Biochemist: What is the target, and where does the binder sit?

Structural biologist: It is a GYD family protein from Geodermatophilaceae, possibly a single domain. The binder, a nanobody, reaches mainly with its CDR3 loop into a site lined by helices, with hydrophobic strand residues inside and arginines to one side. All structures and outcomes here are computer predictions, untested by experiment.

Biochemist: The target sequence is: MPRFVIFFAYTPETWGRMVEQPGDRTAAVRASAEAVGARLEALYWMLGEADGMVVLEAPDAQTAAAVTLTSASTGTVRSLGTHQLFDQDELQSVLARVRAGRAAFQAPGT

The starting nanobody is: EVQLVESGGGLVQPGGSLRLSCAASGGTSSINGIGWFRQAPGKEREFVAAIVSSIGLTAYADSVKGRFTISADNSKNTAYLQMNSLKPEDTAVYYCAKLFAFGYDDWGQGTLVTVSS

Predicted starting complex, target first:
């Protein structure tokens, strides 16, 4: 199943509520991923322009986008980007296709 | 602090209908971003339906599509789940939760729905 990463930032109002009432954020985010047929793989917070990142397994980009946009539409979080991830085996497959394309280009009529 | 209270559960025969309510109170009383979930005895909690009323978005689990309808009345700070054509496999405790900061939380205490002859 494809993997995606979503970088996000909380609004100041959301941070204020998090300080007072943090809850189990991993359990909460897991529930929202499952609601659209995705699976939460990882959730981390960070210091910088992004406040956190969510790694999801999802069947397609539309499902990953649904998680991102549904959450953002509540006005509690802002999306900073959603990216498909490739593990090493997937990368090797992409690079094999690059080699095949270069060979076909350099050897007309193959 | 947002508090969600479910109501409208009960005993109903197969093929019957019920309407569940999820009333929000305390804190911010907004119902923007409400999801319904259910948990049958011995099973994991599963998603049923969600609404984000600010953009008119609704979503349904495949098992309930065409039978259940989610709606919201912002003037009453209440979300509704209309459940039609009920089946024994719909028997569960139904919970509502608020979508906040990428996740569902502020879970209600649940309302029992029993579909039995």
């Amino acid at each position: 199943m494809p993997r995606f990463v979503i970088f996000f930032a909380y609004t100041p109002e959301t941070w204020g509520r998090m300080v007072e009432q943090p809850g189990d954020r991993t359990a909460a985010v897991r529930a929202s991923a499952e609601a659209v047929g995705a699976r939460l793989e990882a959730l981390y917070w960070m210091l910088g322009e992004a406040d956190g990142m969510v790694v999801l397994e999802a069947p397609d980009a539309q499902t990953a986008a649904a998680v991102t946009l549904t959450s953002a539409s509540t006005g509690t979080v802002r999306s900073l980007g959603t990216h498909q991830l490739f593990d090493q085996d997937e990368l090797q497959s992409v690079l094999a296709r690059v080699r095949a394309g270069r060979a076909a280009f350099q050897a007309p009529g193959t | 602090e947002v508090q969600l209270v479910e109501s409208g559960g009960g005993l109903v025969q197969p093929g019957g209908s019920l309407r569940l309510s999820c009333a929000a109170s305390g804190g911010t009383s907004s119902i923007n971003g409400i999801g319904w979930f259910r948990q049958a005895p011995g099973k994991e909690r599963e998603f049923v339906a969600a609404i984000v009323s600010s953009i008119g978005l609704t979503a349904y689990a495949d098992s309930v599509k065409g039978r259940f309808t989610i709606s919201a009345d912002n003037s009453k700070n209440t979300a509704y789940l209309q459940m039609n054509s009920l089946k024994p496999e719909d028997t569960a405790v139904y919970y509502c939760a608020k979508l906040f900061a990428f996740g569902y939380d502020d879970w209600g205490q649940g309302t029992l729905v029993t579909v039995s002859s």

Numbering runs sequentially along each chain, without an antibody scheme. The start is our working design, against which edits are judged. What about L99→Q, F100→Q and Y104→S?

Structural biologist: All lie in CDR3. L99 rests against target T70 and T74. F100 contacts target T14, R17 and T76, with a backbone hydrogen bond to R25. Y104 lies along target A31 and S32 and bonds backbone to backbone with A28. The combination is predicted to be severely damaging, and no reliable binding pose emerges. Losing so much nonpolar surface may be responsible, though no edit can be singled out.

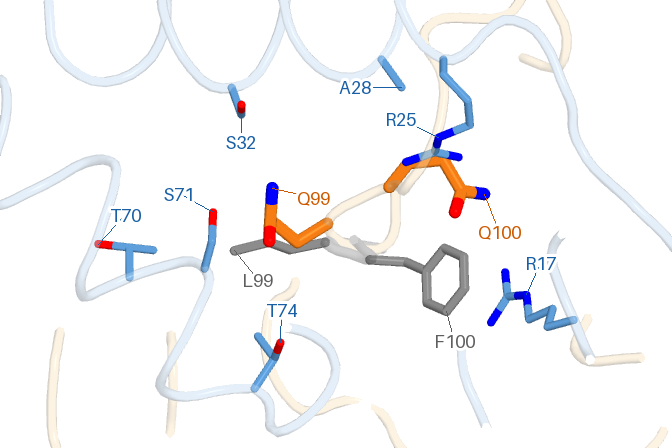
L99→Q and F100→Q overlaid on the earlier pose near target R17, R25, T70 and T74, with old side chains gray, new ones orange and target residues blue. Only one of the repeated predictions is pictured each time, with dashes for its possible hydrogen bonds; the text counts only contacts that most of the models share.

Biochemist: And L99→M alone?

Structural biologist: This replaces the branched leucine beside target T70 and T74. It is predicted to be damaging, with the binder's placement left uncertain. Methionine is also hydrophobic, so leucine's compact shape probably matters.

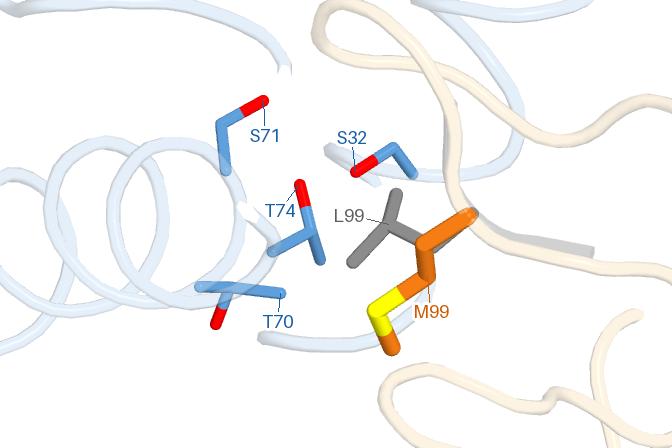
L99→M beside target T70, S71 and T74.

Biochemist: How does F102→I with G103→E fare?

Structural biologist: F102 reaches in among target I6, F8, V67, T68, S71 and V77, and its backbone bonds to S32. G103, next in CDR3, only grazes target R25, A28, V29 and S32. Heavy damage is predicted, without a dependable pose. Isoleucine may fit poorly, or glutamate may crowd a spot that held no side chain.

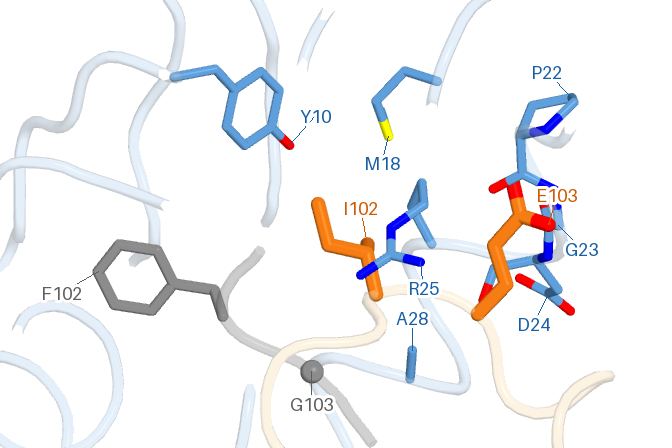
F102→I and G103→E overlaid on the earlier pose near target M18, D24, R25 and A28.

Biochemist: Suppose we take N32→H and Y104→V.

Structural biologist: The binder's N32, in CDR1, brushes target S73 and T74, while Y104 covers target A31 and S32. This design is predicted to be strongly damaging and has no trustworthy pose. Valine may be too short to cover that helix, but the histidine could contribute too.

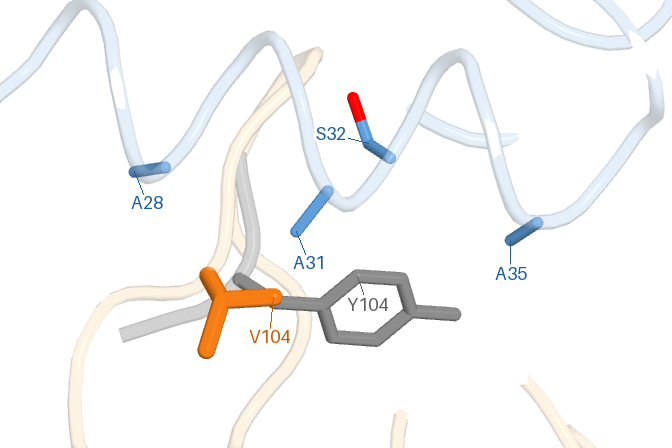
Y104→V overlaid on the earlier pose near target A28, A31, S32 and A35.

Biochemist: What of L99→S with D106→G?

Structural biologist: L99 meets target T70 and T74, and D106 in CDR3 forms a salt bridge with target R17. The pair is predicted to be damaging, and the docking is unresolved. It gives up both nonpolar surface and a complementary charge, so either loss could explain the result.

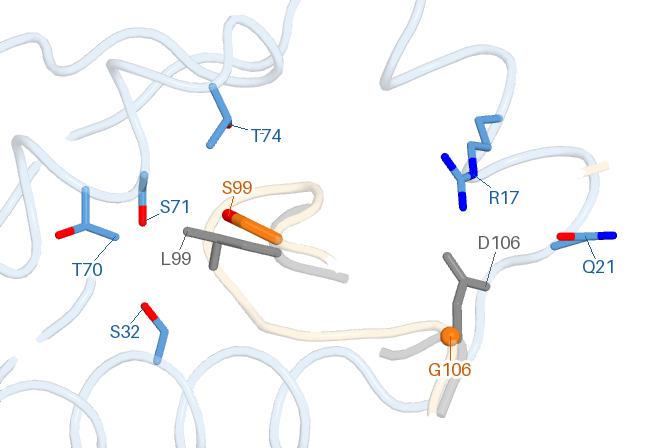
L99→S and D106→G with target R17, T70 and T74.

Biochemist: Consider F102→L, Y104→S and D105→E.

Structural biologist: F102 occupies the hydrophobic pocket around target F8 and V77, Y104 lies on the helix at target A31, and D105 in CDR3 pairs with target R25. Together the edits are predicted to be very damaging, leaving no credible pose. Leucine stays hydrophobic and glutamate stays acidic, so I suspect the serine most, but this design cannot separate them.

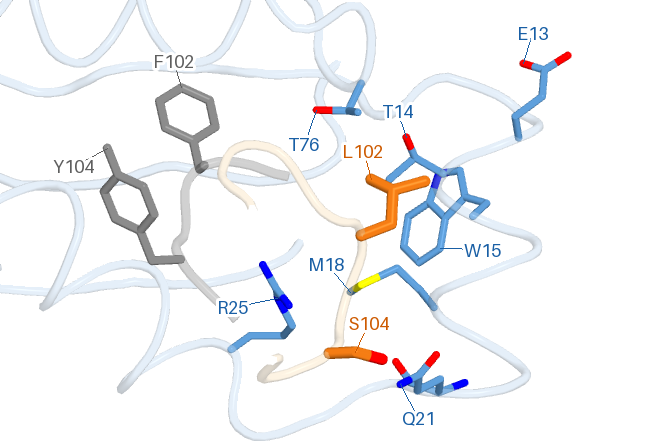
F102→L and Y104→S overlaid on the earlier pose near target T14, M18, R25 and T76.

Biochemist: What does D105→P do?

Structural biologist: It replaces the aspartate that bridges to target R25. The edit is predicted to be damaging, and the complex is poorly defined. Proline cannot pair with arginine and also restricts the backbone, either of which might unsettle the loop.

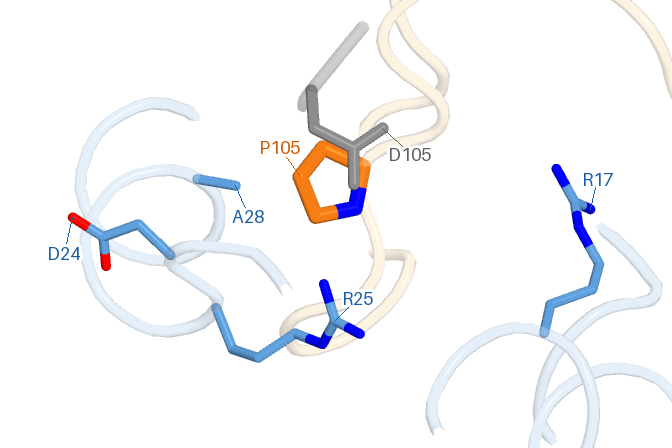
D105→P near target R17, D24, R25 and A28.

Biochemist: And I31→T together with L99→M?

Structural biologist: The binder's I31, in CDR1, has no lasting contact with the target, whereas L99 touches target T70 and T74. The prediction is that this is damaging, again without a settled pose. L99→M does similar harm alone, so the threonine evidently offers no rescue.

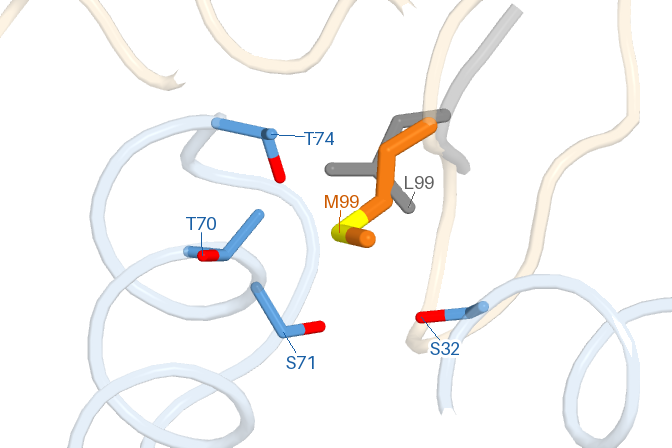
L99→M among target S32, T70, S71 and T74.

Biochemist: How about F102→M?

Structural biologist: The phenylalanine sits among target I6, F8, V67, T68, S71 and V77. Its replacement is predicted to be advantageous, and this becomes the working design. M102 touches target F8, T68 and V77, keeps the backbone bond to S32 and adds one to S71. The binder's L99 also gains contact with target S71, although its K98 comes close to the similarly charged target R17. A slimmer hydrophobic side chain may let the loop seat more comfortably.

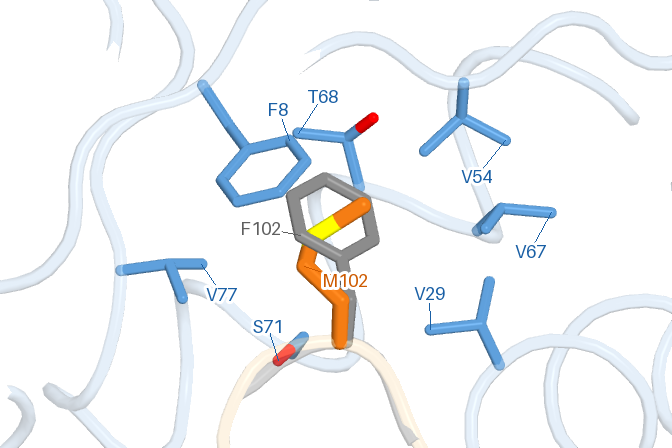
F102→M among target F8, V67, T68, S71 and V77.

Biochemist: From there, what about M102→L?

Structural biologist: Methionine contacts target F8, T68 and V77, with backbone bonds to S32 and S71. Leucine is predicted to be tolerated, with essentially no change, so the working design keeps M102. L102 makes the same contacts. Elsewhere, the binder's K98 is no longer close to target R17, and L99 loses target T74. The pocket seems to accept either aliphatic side chain, which points toward Y104→S or D105→E in the earlier design containing L102.

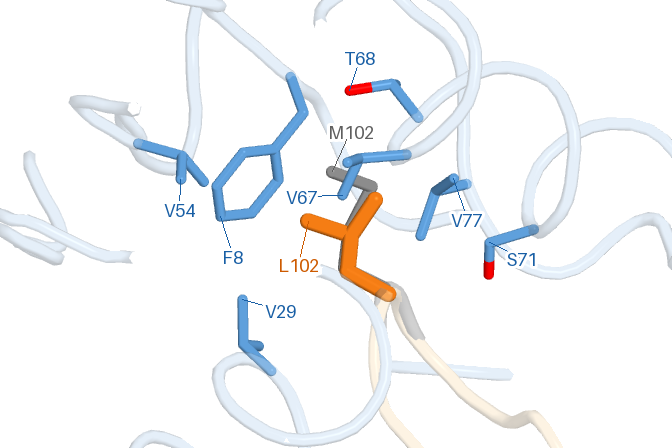
M102→L among target F8, T68, S71 and V77.

Biochemist: What happens with F100→W, A101→G and D105→N?

Structural biologist: F100 lies against target T14, R17 and T76. A101, also in CDR3, touches target Y10 and bonds through its backbone to R25 and T76. D105 has its salt bridge to target R25. The set is predicted to be advantageous, and all of it enters the working design. W100 extends the ring contacts to target M18 and R25, though its backbone bond to R25 goes. G101 loses target Y10 but keeps its backbone bonds, and N105 hydrogen bonds to target R25. The broader ring may cover this patch better, but credit belongs to the set.

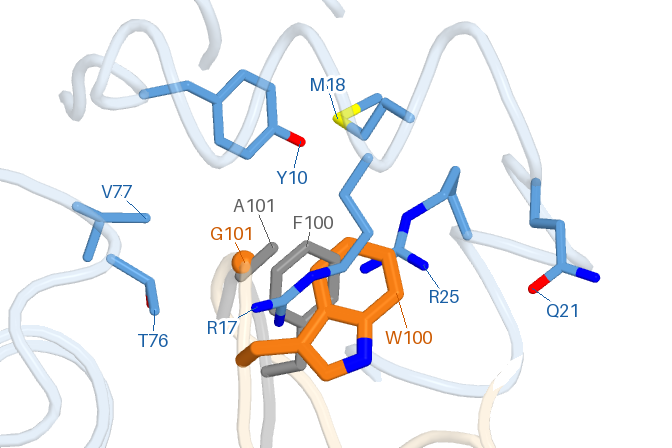
F100→W and A101→G near target Y10, R17, M18, R25 and T76.

Biochemist: And T28→S with N105→D?

Structural biologist: The binder's T28, in CDR1, makes no consistent target contact, and N105 hydrogen bonds to target R25. These edits are predicted to be advantageous, so the working design takes both. D105 restores the salt bridge and touches target A28, while W100 gains a backbone bond to target R25. The binder's S28 still has no steady contact. Charge pairing is the likelier explanation, although it is not isolated.

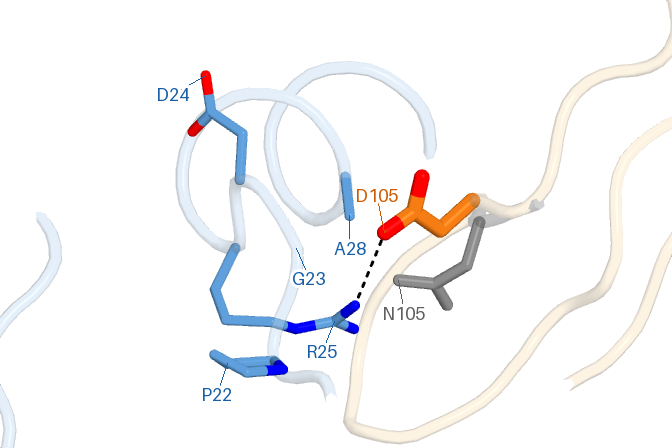
N105→D beside target D24, R25 and A28.

Biochemist: Take S54→G, L99→G and Y104→F.

Structural biologist: S54 in CDR2 skims target S73, and L99 leans on target T70 and T74. Y104 covers target A31 and S32, with backbone bonds to A28 and S32. This combination is predicted to be badly damaging, and no clear pose results. Stripping away the leucine is a plausible cause, so we cannot tell whether phenylalanine alone would serve at 104.

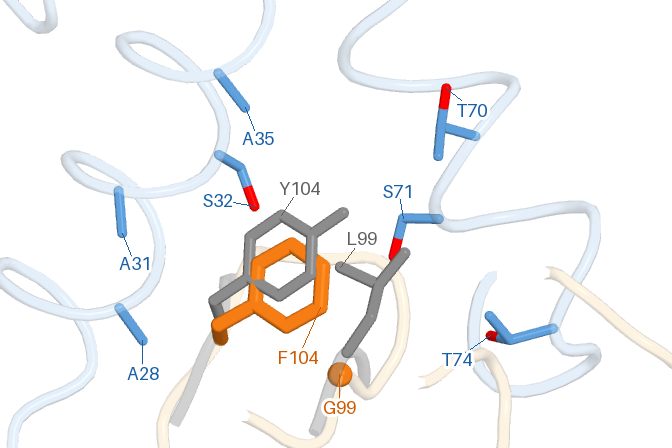
L99→G and Y104→F overlaid on the earlier pose near target A31, S32, T70 and T74.

Biochemist: What about Y104→N by itself?

Structural biologist: The tyrosine lies across target A31 and S32, its backbone bonded to A28 and S32. Asparagine is predicted to be highly damaging, with no reliable placement. It could in principle make the same backbone bonds, so the tyrosine side chain appears important, perhaps as a broad cover for small helix residues.

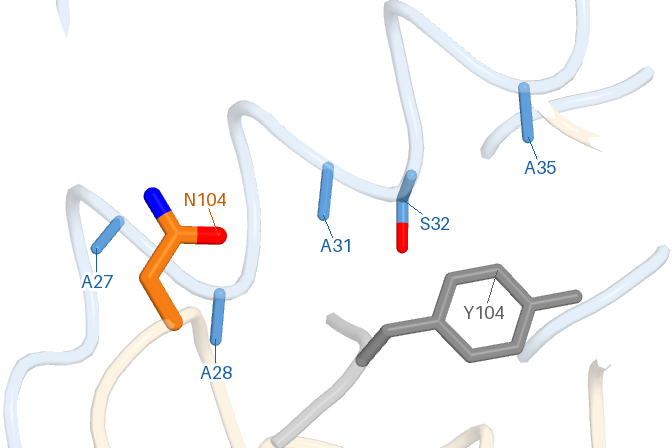
Y104→N overlaid on the earlier pose near target A28, A31, S32 and A35.

Biochemist: And G103→W?

Structural biologist: The glycine passes lightly over target R25, A28, V29 and S32. Severe damage is predicted, and the pose is uncertain. Light contact need not mean spare room: the loop probably runs too close to the helix for a bulky side chain, or needs glycine's backbone freedom. Either would also fit the design with glutamate here.

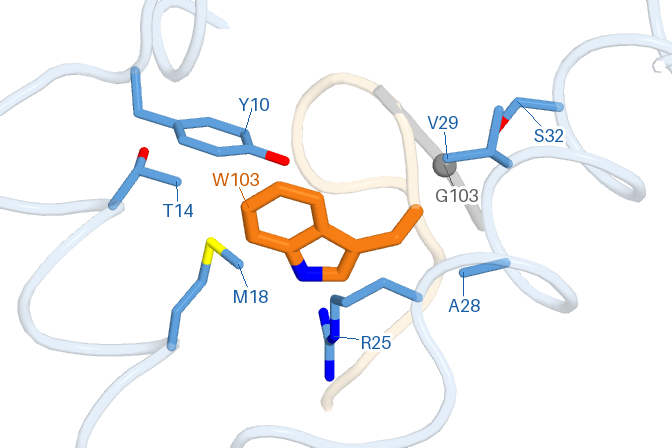
G103→W near target R25, A28, V29 and S32.

Biochemist: How does V52→K with Y104→N do?

Structural biologist: V52 in CDR2 now rests on target T74, and Y104 on target A31 and S32. The pair is predicted to be very damaging, with no convincing pose. Since Y104→N alone does comparable harm, we learn little about the lysine.

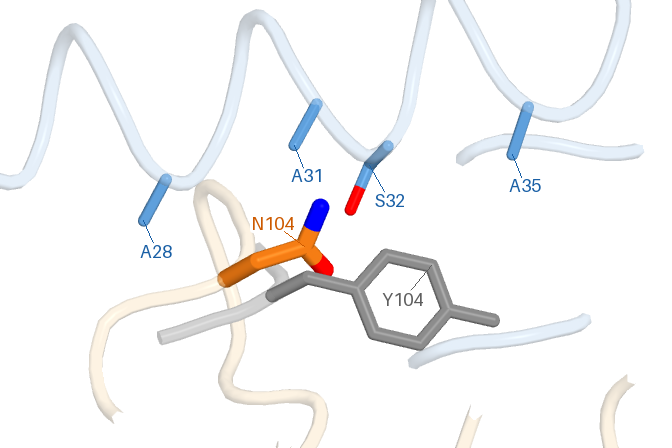
Y104→N overlaid on the earlier pose beside target A28, A31 and S32.

Biochemist: What about Y104→R?

Structural biologist: It replaces the same ring over target A31 and S32. Arginine is predicted to be strongly damaging, and the binder finds no dependable position. Size alone seems insufficient: a flexible, charged side chain probably substitutes poorly for a flat ring on this uncharged patch.

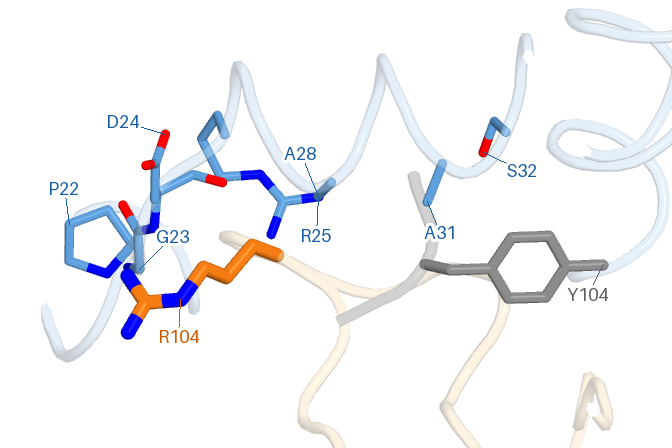
Y104→R overlaid on the earlier pose near target R25, A28, A31 and S32.

Biochemist: Which design is best overall?

Structural biologist: The working design, carrying T28→S, F100→W, A101→G and F102→M, with aspartate restored at 105. It is predicted to be far better than the start, though confidence in its modelled interface is only moderate.

Its sequence is: EVQLVESGGGLVQPGGSLRLSCAASGGSSSINGIGWFRQAPGKEREFVAAIVSSIGLTAYADSVKGRFTISADNSKNTAYLQMNSLKPEDTAVYYCAKLWGMGYDDWGQGTLVTVSS

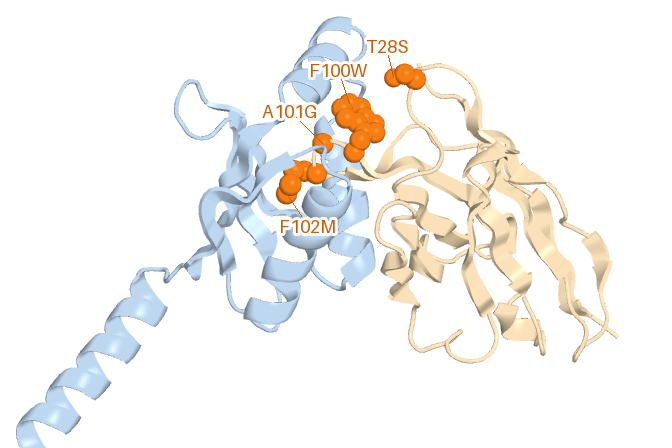
The whole final complex, with the target pale blue, the binder pale orange and side chains that differ from the start as orange spheres.

Biochemist: So what does this target want from a binder?

Structural biologist: The predictions favor a CDR3 that combines hydrophobic fit, backbone hydrogen bonds and acidic partners for the target's arginines. They favor leucine at 99 against target T70 and T74, and methionine or leucine at 102 in the pocket by target F8 and V77. Tryptophan at 100, across target T14, R17 and M18, and glycine at 101, bonded to target R25 and T76, have support only in combination. Glycine at 103 and tyrosine at 104 suit the helix from target A28 to S32. Aspartates at 105 and 106 pair with target R25 and R17, though the evidence for 106 is weaker. Around that loop, the binder's V52 and I55 meet target T74 and S73, framework F37, F47 and W107 cover target A31 and A35, and framework R45 pairs with target E34, all with little or no testing.

The predictions argue against methionine at 99, bulk at 103, asparagine or arginine at 104 and proline at 105. Designs with a small or polar residue at 99 also fare poorly, though always alongside other edits.